# Editing a nanobody against an ASCH domain

A methionine sits at the heart of this site on an ASCH domain-containing protein from Chlamydomonadales, offering a nanobody both a nonpolar side chain and a backbone hydrogen bond.

Target: MSEPSTTEGAAAAPPAPGGAAPRPPLFRDSSLMPTYLELIRSGAKTVEGRIRAGKWADVIPGDTFRFVSTTDAGVSVCCRATSVRQYDSFRAMLEGEGLQACLPGVSEVAQGVEVYRSIPGYREREAAEGVVAVGLQLLPPQEEEEGQEEQ

Starting nanobody: DVQLVESGGGLVQPGGSLRLSCAASGFTNLYDAVGWFRQAPGKEREFIGAIFWLGGSTYYADSEQGRFTISRDNSKNTLYLQMNSLRPEDTAVYYCAKFGPGLDIKFTAESVDYWGQGTLVTVSS

Backbone model:
């Protein structure tokens, strides 16, 4: 299992004691509502915030994501993860990464926290599992990588 | 508290037009999506389209063929459904709906947090 925090391992760091090397980057699929896809495509949204669970607990810089529209399977954007940081809460994430990078158009951090905490179950999962912030570099469509879908 | 109140339904002849309104209030999440469903007699509720409150982007069901347009008036917190070239098959109760919050929800009835009471549209000669 790959380690999810890679901010210290992204540059020419030596191998850890014990000989373990970082895993090769993976290609991943995910879903997003159209409004978030449009914000990523425009360059306004540069950080994706998620509960630190499942594939999001295992992300490292270099991983690529295809975010597929929940309303149109023919619409997607591809991104490379440029940074992966963990936070204890969405508030800490929004303050650390910048509110506009995560949620363009939201003017107050408290409003941004409400975007996430209004999602059923997220307040409890936030406390139990924490949050991950993934920096995103938009990729041109012709640079999409094909890989096995994780299921 | 979220409140959704539809108006504008009624009887209209085939080929006619009708504009529905939804007075929408109580939203605290700026990324909320609101939209329209309809339910013809004996059928399941069918998604028509949605608009995101922030930014005003619109999305329509794949089956939608451009006869219906969703818009909003921010100054009045009102969502509209403009229906043109109406057909008898468009006879239905039309519902305004607020979708639950989420990063990757789908526009289905199961994703709706709040429904309006509906307004009846009858298309008949």
């Amino acid at each position: 299992m790959s380690e999810p925090s890679t901010t210290e391992g992204a540059a020419a760091a030596p191998p850890a004691p014990g000989g373990a090397a970082p895993r090769p980057p993976l290609f991943r699929d995910s879903s997003l509502m159209p409004t978030y896809l449009e914000l990523i495509r425009s360059g306004a949204k540069t950080v994706e915030g998620r509960i630190r669970a499942g594939k999001w607990a295992d992300v490292i810089p270099g991983d690529t994501f295809r975010f597929v529209s929940t309303t149109d399977a023919g619409v997607s954007v591809c991104c490379r993860a440029t940074s992966v940081r963990q936070y204890d809460s969405f508030r800490a994430m929004l303050e650390g990464e910048g509110l506009q990078a995560c949620l363009p158009g939201v003017s107050e951090v408290a409003q941004g926290v409400e975007v996430y905490r209004s999602i059923p179950g997220y307040r409890e999962r936030e406390a139990a599992e924490g949050v991950v912030a993934v920096g995103l570099q938009l990729l041109p469509p012709q640079e999409e990588e094909e890989g096995q879908e994780e299921q | 508290d979220v409140q959704l109140v539809e108006s504008g339904g009624g009887l209209v002849q085939p080929g006619g037009s009708l504009r529905l309104s939804c007075a929408a209030s109580g939203f605290t999440n700026l990324y909320d999506a609101v939209g329209w469903f309809r339910q013809a007699p004996g059928k399941e509720r069918e998604f028509i389209g949605a608009i995101f409150w922030l930014g005003g982007s619109t999305y329509y069901a794949d089956s939608e063929q451009g006869r219906f347009t969703i818009s909003r008036d921010n100054s009045k917190n009102t969502l509209y459904l403009q229906m043109n070239s109406l057909r008898p098959e468009d006879t239905a109760v039309y519902y305004c709906a607020k979708f639950g919050p989420g990063l990757d929800i789908k526009f289905t009835a199961e994703s709706v947090d709040y429904w309006g009471q509906g307004t009846l549209v009858t298309v008949s000669s």

The structures are computed, and each edit's effect is inferred from the modelled interface rather than measured.

The binder's CDR2 and CDR3 loops gather around that methionine, target Met33, while CDR1 lies against target Tyr36, Leu39 and Val106. Numbering runs sequentially along each chain, not by an antibody scheme. Residues belong to the binder unless marked as the target's.

## L54T and F107S

Leu54 in CDR2 touches target Gly105, and Phe107 in CDR3 rests on target Met33 and Thr71. Should we worry about making them threonine and serine?

Prediction: Yes, binding is expected to worsen greatly, so the start remains the running best. The mutant cannot be placed reliably. Lost nonpolar surface is a plausible cause, at either position.

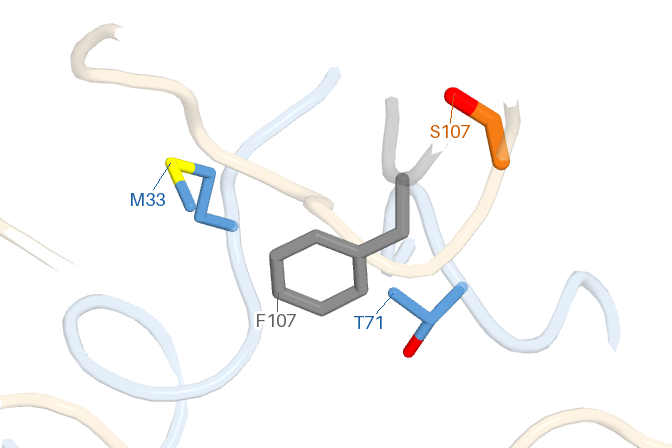
F107S, with the mutant laid onto the earlier pose, shows the old side chain in gray, the new in orange, and target Met33 and Thr71 in blue. In every panel, a dashed line is a polar contact in that particular model; the text counts only contacts that most of the models share.

## L30I

Leu30 in CDR1 meets target Val106 and Gln111. Which binds more strongly, the isoleucine mutant or the running best?

Prediction: Neither; they look equivalent, and leucine stays. Ile30 touches target Gly105 and Val106. Leu54 gains target Leu39, while Asn29 loses its hydrogen bond to target Ser118, so the changes may cancel.

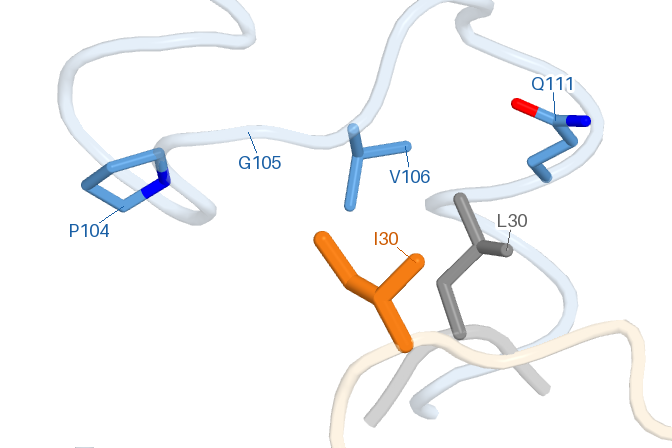
L30I is shown with target Pro104, Gly105, Val106 and Gln111.

## L103S

The binder's Leu103, in CDR3, lies against target Tyr36 and Arg50 and makes a backbone hydrogen bond with target Met33. What does serine do to binding?

Prediction: A reduction, so the edit is dropped. Ser103 keeps the hydrogen bond but loses the packing, and some other contacts slip, including Pro101 with target Ile119. A small polar side chain probably leaves this spot underfilled.

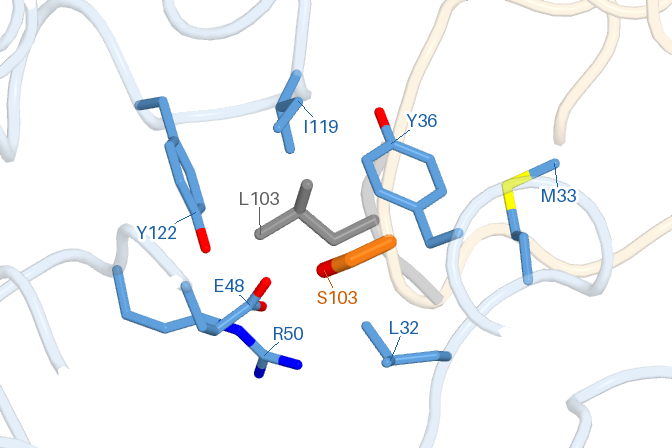
L103S is shown with target residues including Met33, Tyr36 and Arg50.

## L103F

The same leucine, beside target Tyr36 and Arg50, becomes phenylalanine. Would you expect this mutant to bind less well than the running best?

Prediction: No, better binding is anticipated, and L103F is carried forward. Phe103 retains leucine's contacts and also reaches target Leu32, Tyr116, Ile119 and Tyr122. Its broad ring appears to suit this tyrosine-rich pocket.

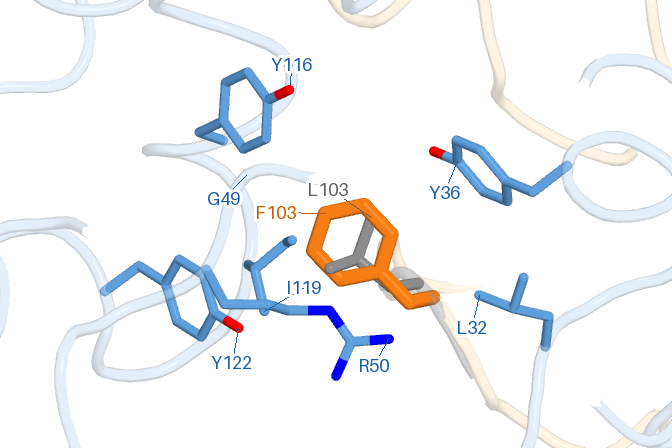
L103F is shown with target residues including Tyr36, Tyr116 and Tyr122.

## P101V and F103M

Pro101 in CDR3 touches target Ser118 and Ile119, and Phe103 occupies the pocket. Do valine and methionine make a better or a worse binder?

Prediction: A much worse one, and neither edit stays. Val101 keeps proline's partners, whereas Met103 no longer reaches target Ile119 or Tyr122. Losing the aromatic ring, proline's rigidity or both could be responsible.

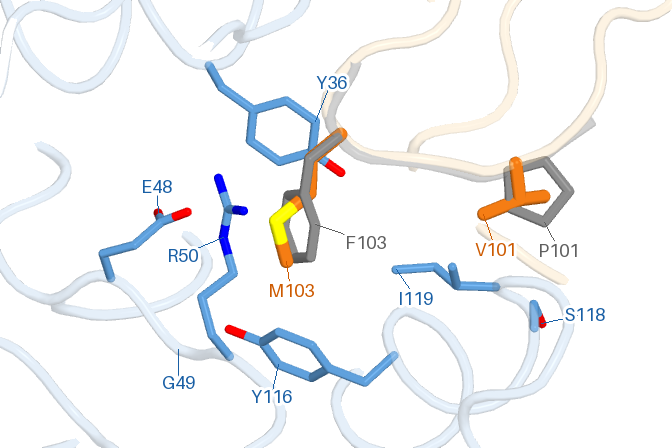
P101V and F103M are shown with target residues including Tyr36, Tyr116, Ser118 and Ile119.

## G55L and I105V

Gly55 in CDR2 has no consistent partner. Ile105 in CDR3 touches target Met33, and its backbone hydrogen-bonds to target Thr70. Is there reason to fear leucine and valine here?

Prediction: No, they should enhance binding, and both join the running best. Leu55 reaches target Leu39, while Val105 preserves isoleucine's contacts. The added nonpolar contact is a plausible explanation, though neither edit is tested alone.

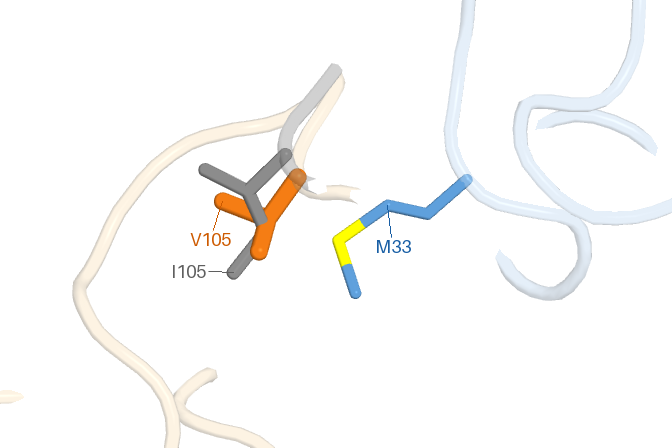
I105V is shown beside target Met33.

## L30I and T58A

Leu30 now touches target Gln111, while Thr58 in CDR2 makes no lasting contact. How does a mutant with isoleucine and alanine rank against the running best?

Prediction: The running best binds more strongly and is retained. Ile30 only grazes target Gly105 and Val106, Ala58 finds no partner, and Leu55 gains target Thr35 and Glu38. Since L30I looks neutral in the starting design, suspicion leans toward T58A.

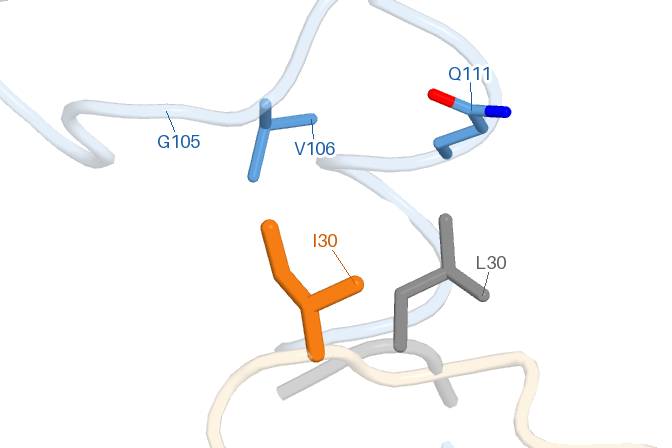
L30I is shown with target Gly105, Val106 and Gln111.

## L54K and L55I

Leu54 now rests on target Val106, and Leu55 on target Leu39. What follows from making them lysine and isoleucine?

Prediction: A large reduction in binding, so both leucines stay. Lys54 has no stable contact, and Ile55 shifts to target Thr35. Added charge and altered branching may each disturb the nonpolar fit.

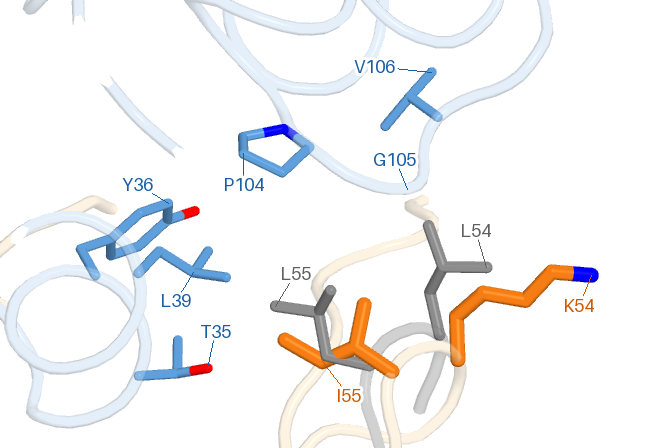
L54K and L55I are shown with target residues including Thr35, Leu39 and Val106.

## F103I and D104H

Phe103 sits against target Leu32, Tyr36, Tyr116 and Ile119, and neighbouring Asp104 touches target Ser31. Would you anticipate weaker binding with isoleucine and histidine?

Prediction: Yes, far weaker, and the pair is discarded. No dependable pose emerges. Isoleucine may fill the pocket poorly, but replacing the aspartate could also matter.

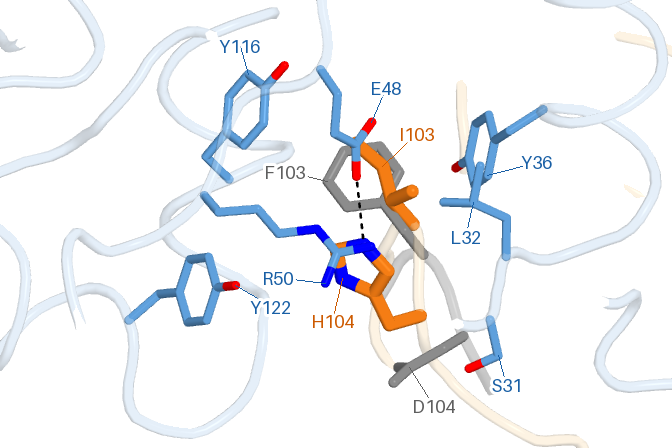
F103I and D104H are shown with target residues including Ser31, Tyr36 and Tyr116.

## G100R and G102S

In CDR3, Gly100 has no regular partner, and Gly102 brushes target Met33, Tyr36 and Ile119. Is the binder better or worse with arginine and serine?

Prediction: Better, and both edits are carried forward. Arg100 lies against target Pro120, while Ser102 keeps the same light contacts. The new packing may help, as may a stiffer loop with fewer glycines, but the edits' shares cannot be separated.

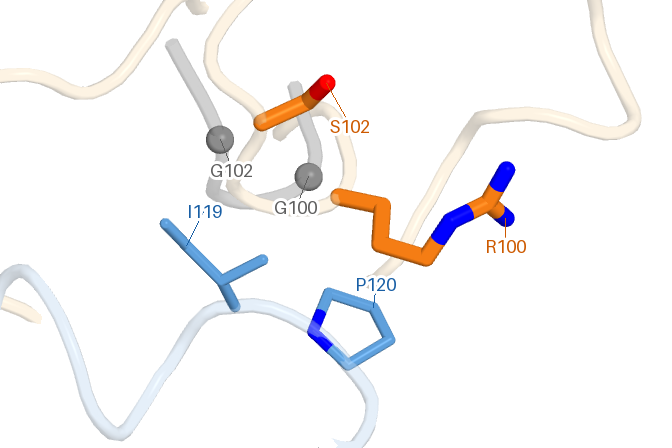
G100R and G102S are shown with target Ile119 and Pro120.

## L54Y

In this running best, Leu54 touches target Thr35. Should a tyrosine here worry us?

Prediction: Yes, binding is expected to fall sharply, and leucine stays. Tyr54 finds no steady partner. CDR1 gains contacts, but Phe52, Tyr59 and Arg100 lose target Pro34, Thr71 and Pro120, respectively. The bulkier ring may shift how the nanobody sits.

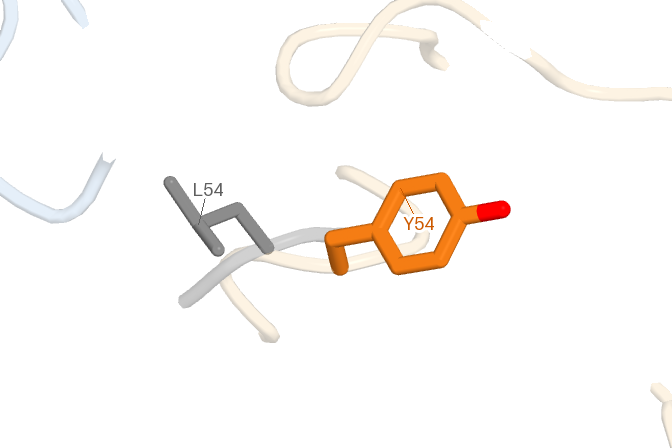
L54Y is shown with the old binder laid onto the new pose and no target residue near enough to draw.

## D32T and L54Y

Asp32 in CDR1 has no consistent contact, and Leu54 meets target Thr35. Which binds more strongly, the threonine and tyrosine mutant or the running best?

Prediction: The running best, by a wide margin, so it stands. Neither new residue engages the target, and the same contacts with target Pro34, Thr71 and Pro120 disappear. D32T seems unable to offset the tyrosine.

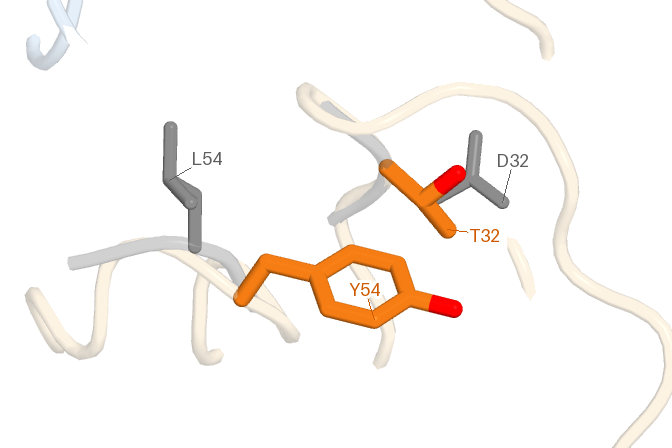
D32T and L54Y are shown with the old binder laid onto the new pose and no target residue within drawing range.

## D104I and F107Y

Asp104 touches target Ser31, while Phe107 now only skims target Thr71. What happens to binding with isoleucine and tyrosine?

Prediction: A steep reduction, and neither edit is kept. Without a trustworthy pose, contacts cannot explain it. The loop may need aspartate's charge or shape, or may not tolerate tyrosine's hydroxyl.

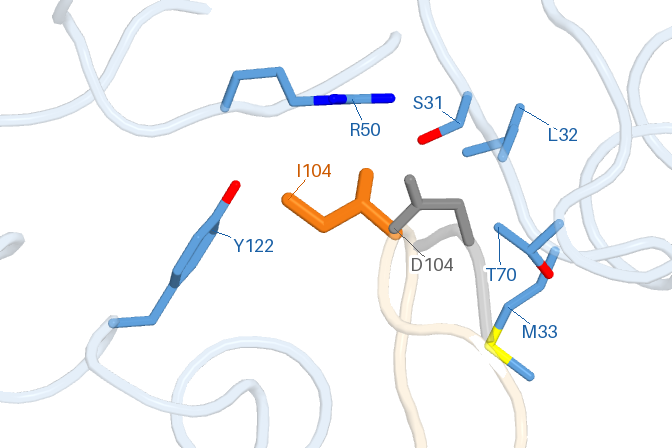
D104I is shown with target residues including Ser31, Arg50 and Thr70.

## A33V and L54Y

Ala33 in CDR1 lacks a steady partner, and Leu54 contacts target Thr35. Would you expect valine and tyrosine to weaken binding?

Prediction: Yes, weaker binding is anticipated, and the running best is unchanged. Val33 reaches target Met33, but Tyr54 again goes unpartnered. The drop is milder than with L54Y alone, so the valine's nonpolar contact may partly compensate.

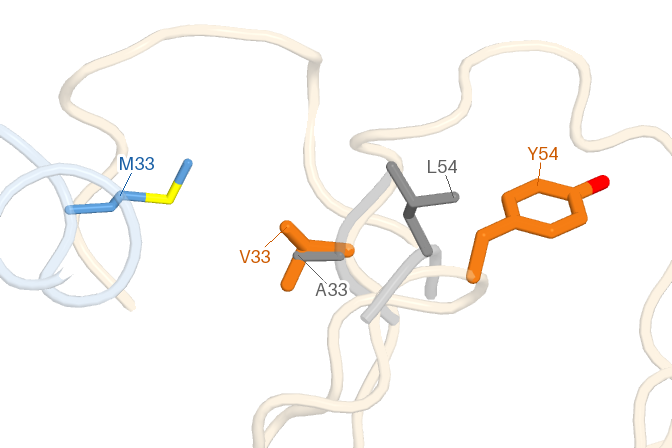
A33V and L54Y are shown with target Met33, the old binder laid onto the new pose.

## T58A

Thr58 makes no persistent contact with the target. Does alanine alone give a better or a worse binder?

Prediction: A worse one, so threonine stays. Ala58 has no partner either, yet contacts rearrange: among other gains and losses, Tyr31 and Leu54 leave target Thr35, and Arg100 leaves target Pro120. Threonine may support CDR2's shape indirectly.

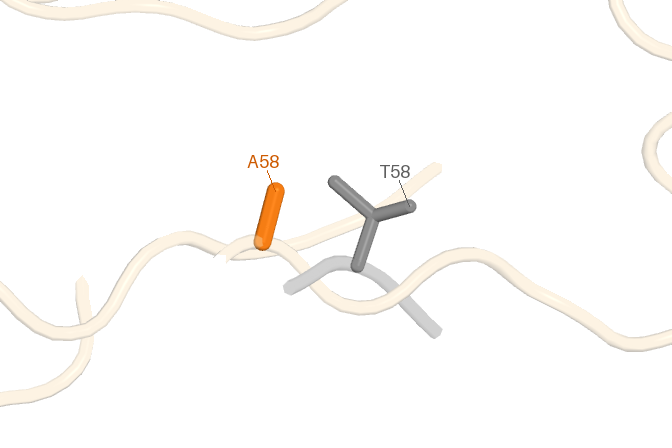
T58A is shown with no target residue close enough to draw.

## F103V and D104T

Phe103 fills the pocket lined by target Tyr36, Tyr116 and Tyr122, and Asp104 meets target Ser31. Should we be concerned about valine and threonine?

Prediction: Yes, binding is expected to be far worse, and both edits are dropped. The mutant has no reliable placement. Valine is probably too short for the pocket, although D104T may contribute.

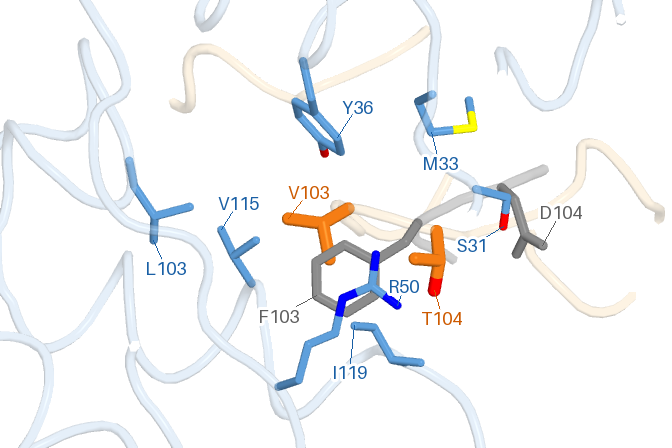
F103V and D104T are shown with target residues including Ser31, Met33, Tyr36 and Arg50.

## The overall best

The best design carries G55L, G100R, G102S, L103F and I105V. It is predicted to bind far better than the start, with a confidently modelled interface.

Final nanobody: DVQLVESGGGLVQPGGSLRLSCAASGFTNLYDAVGWFRQAPGKEREFIGAIFWLLGSTYYADSEQGRFTISRDNSKNTLYLQMNSLRPEDTAVYYCAKFRPSFDVKFTAESVDYWGQGTLVTVSS

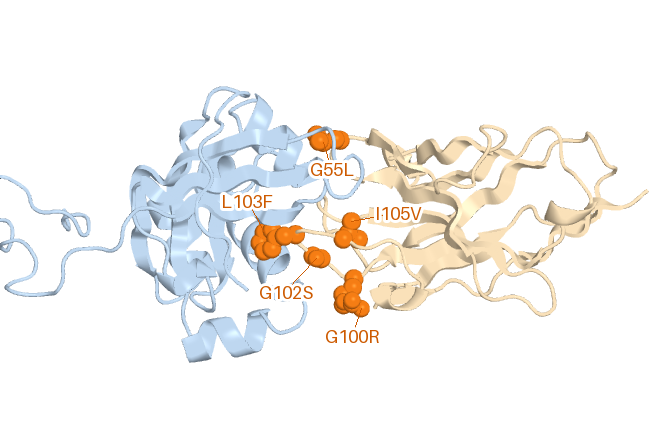
The final complex shows the target in pale blue and the binder in pale orange, with side chains that differ from the start as orange spheres.

## What this target wants

The predictions favor phenylalanine at binder position 103, with its ring among target Tyr36, Tyr116 and Tyr122 and its backbone bonded to target Met33. Around it, they retain aromatic Tyr31 against target Tyr36 and Leu39, nonpolar Phe52 and Val105 on target Met33, and Pro101 on target Ser118 and Ile119.

They also favor leucines at 54 and 55, facing the target helix that carries Thr35 and Leu39, and Arg100 with Ser102 in place of glycines. The support for positions 55, 100, 102 and 105 comes only from paired edits.

The predictions disfavor smaller, nonaromatic residues at 103, tyrosine at 54 and alanine at 58. Every mutant replacing Asp104 or Phe107 also fares poorly, always alongside another edit, so keeping both is the cautious choice.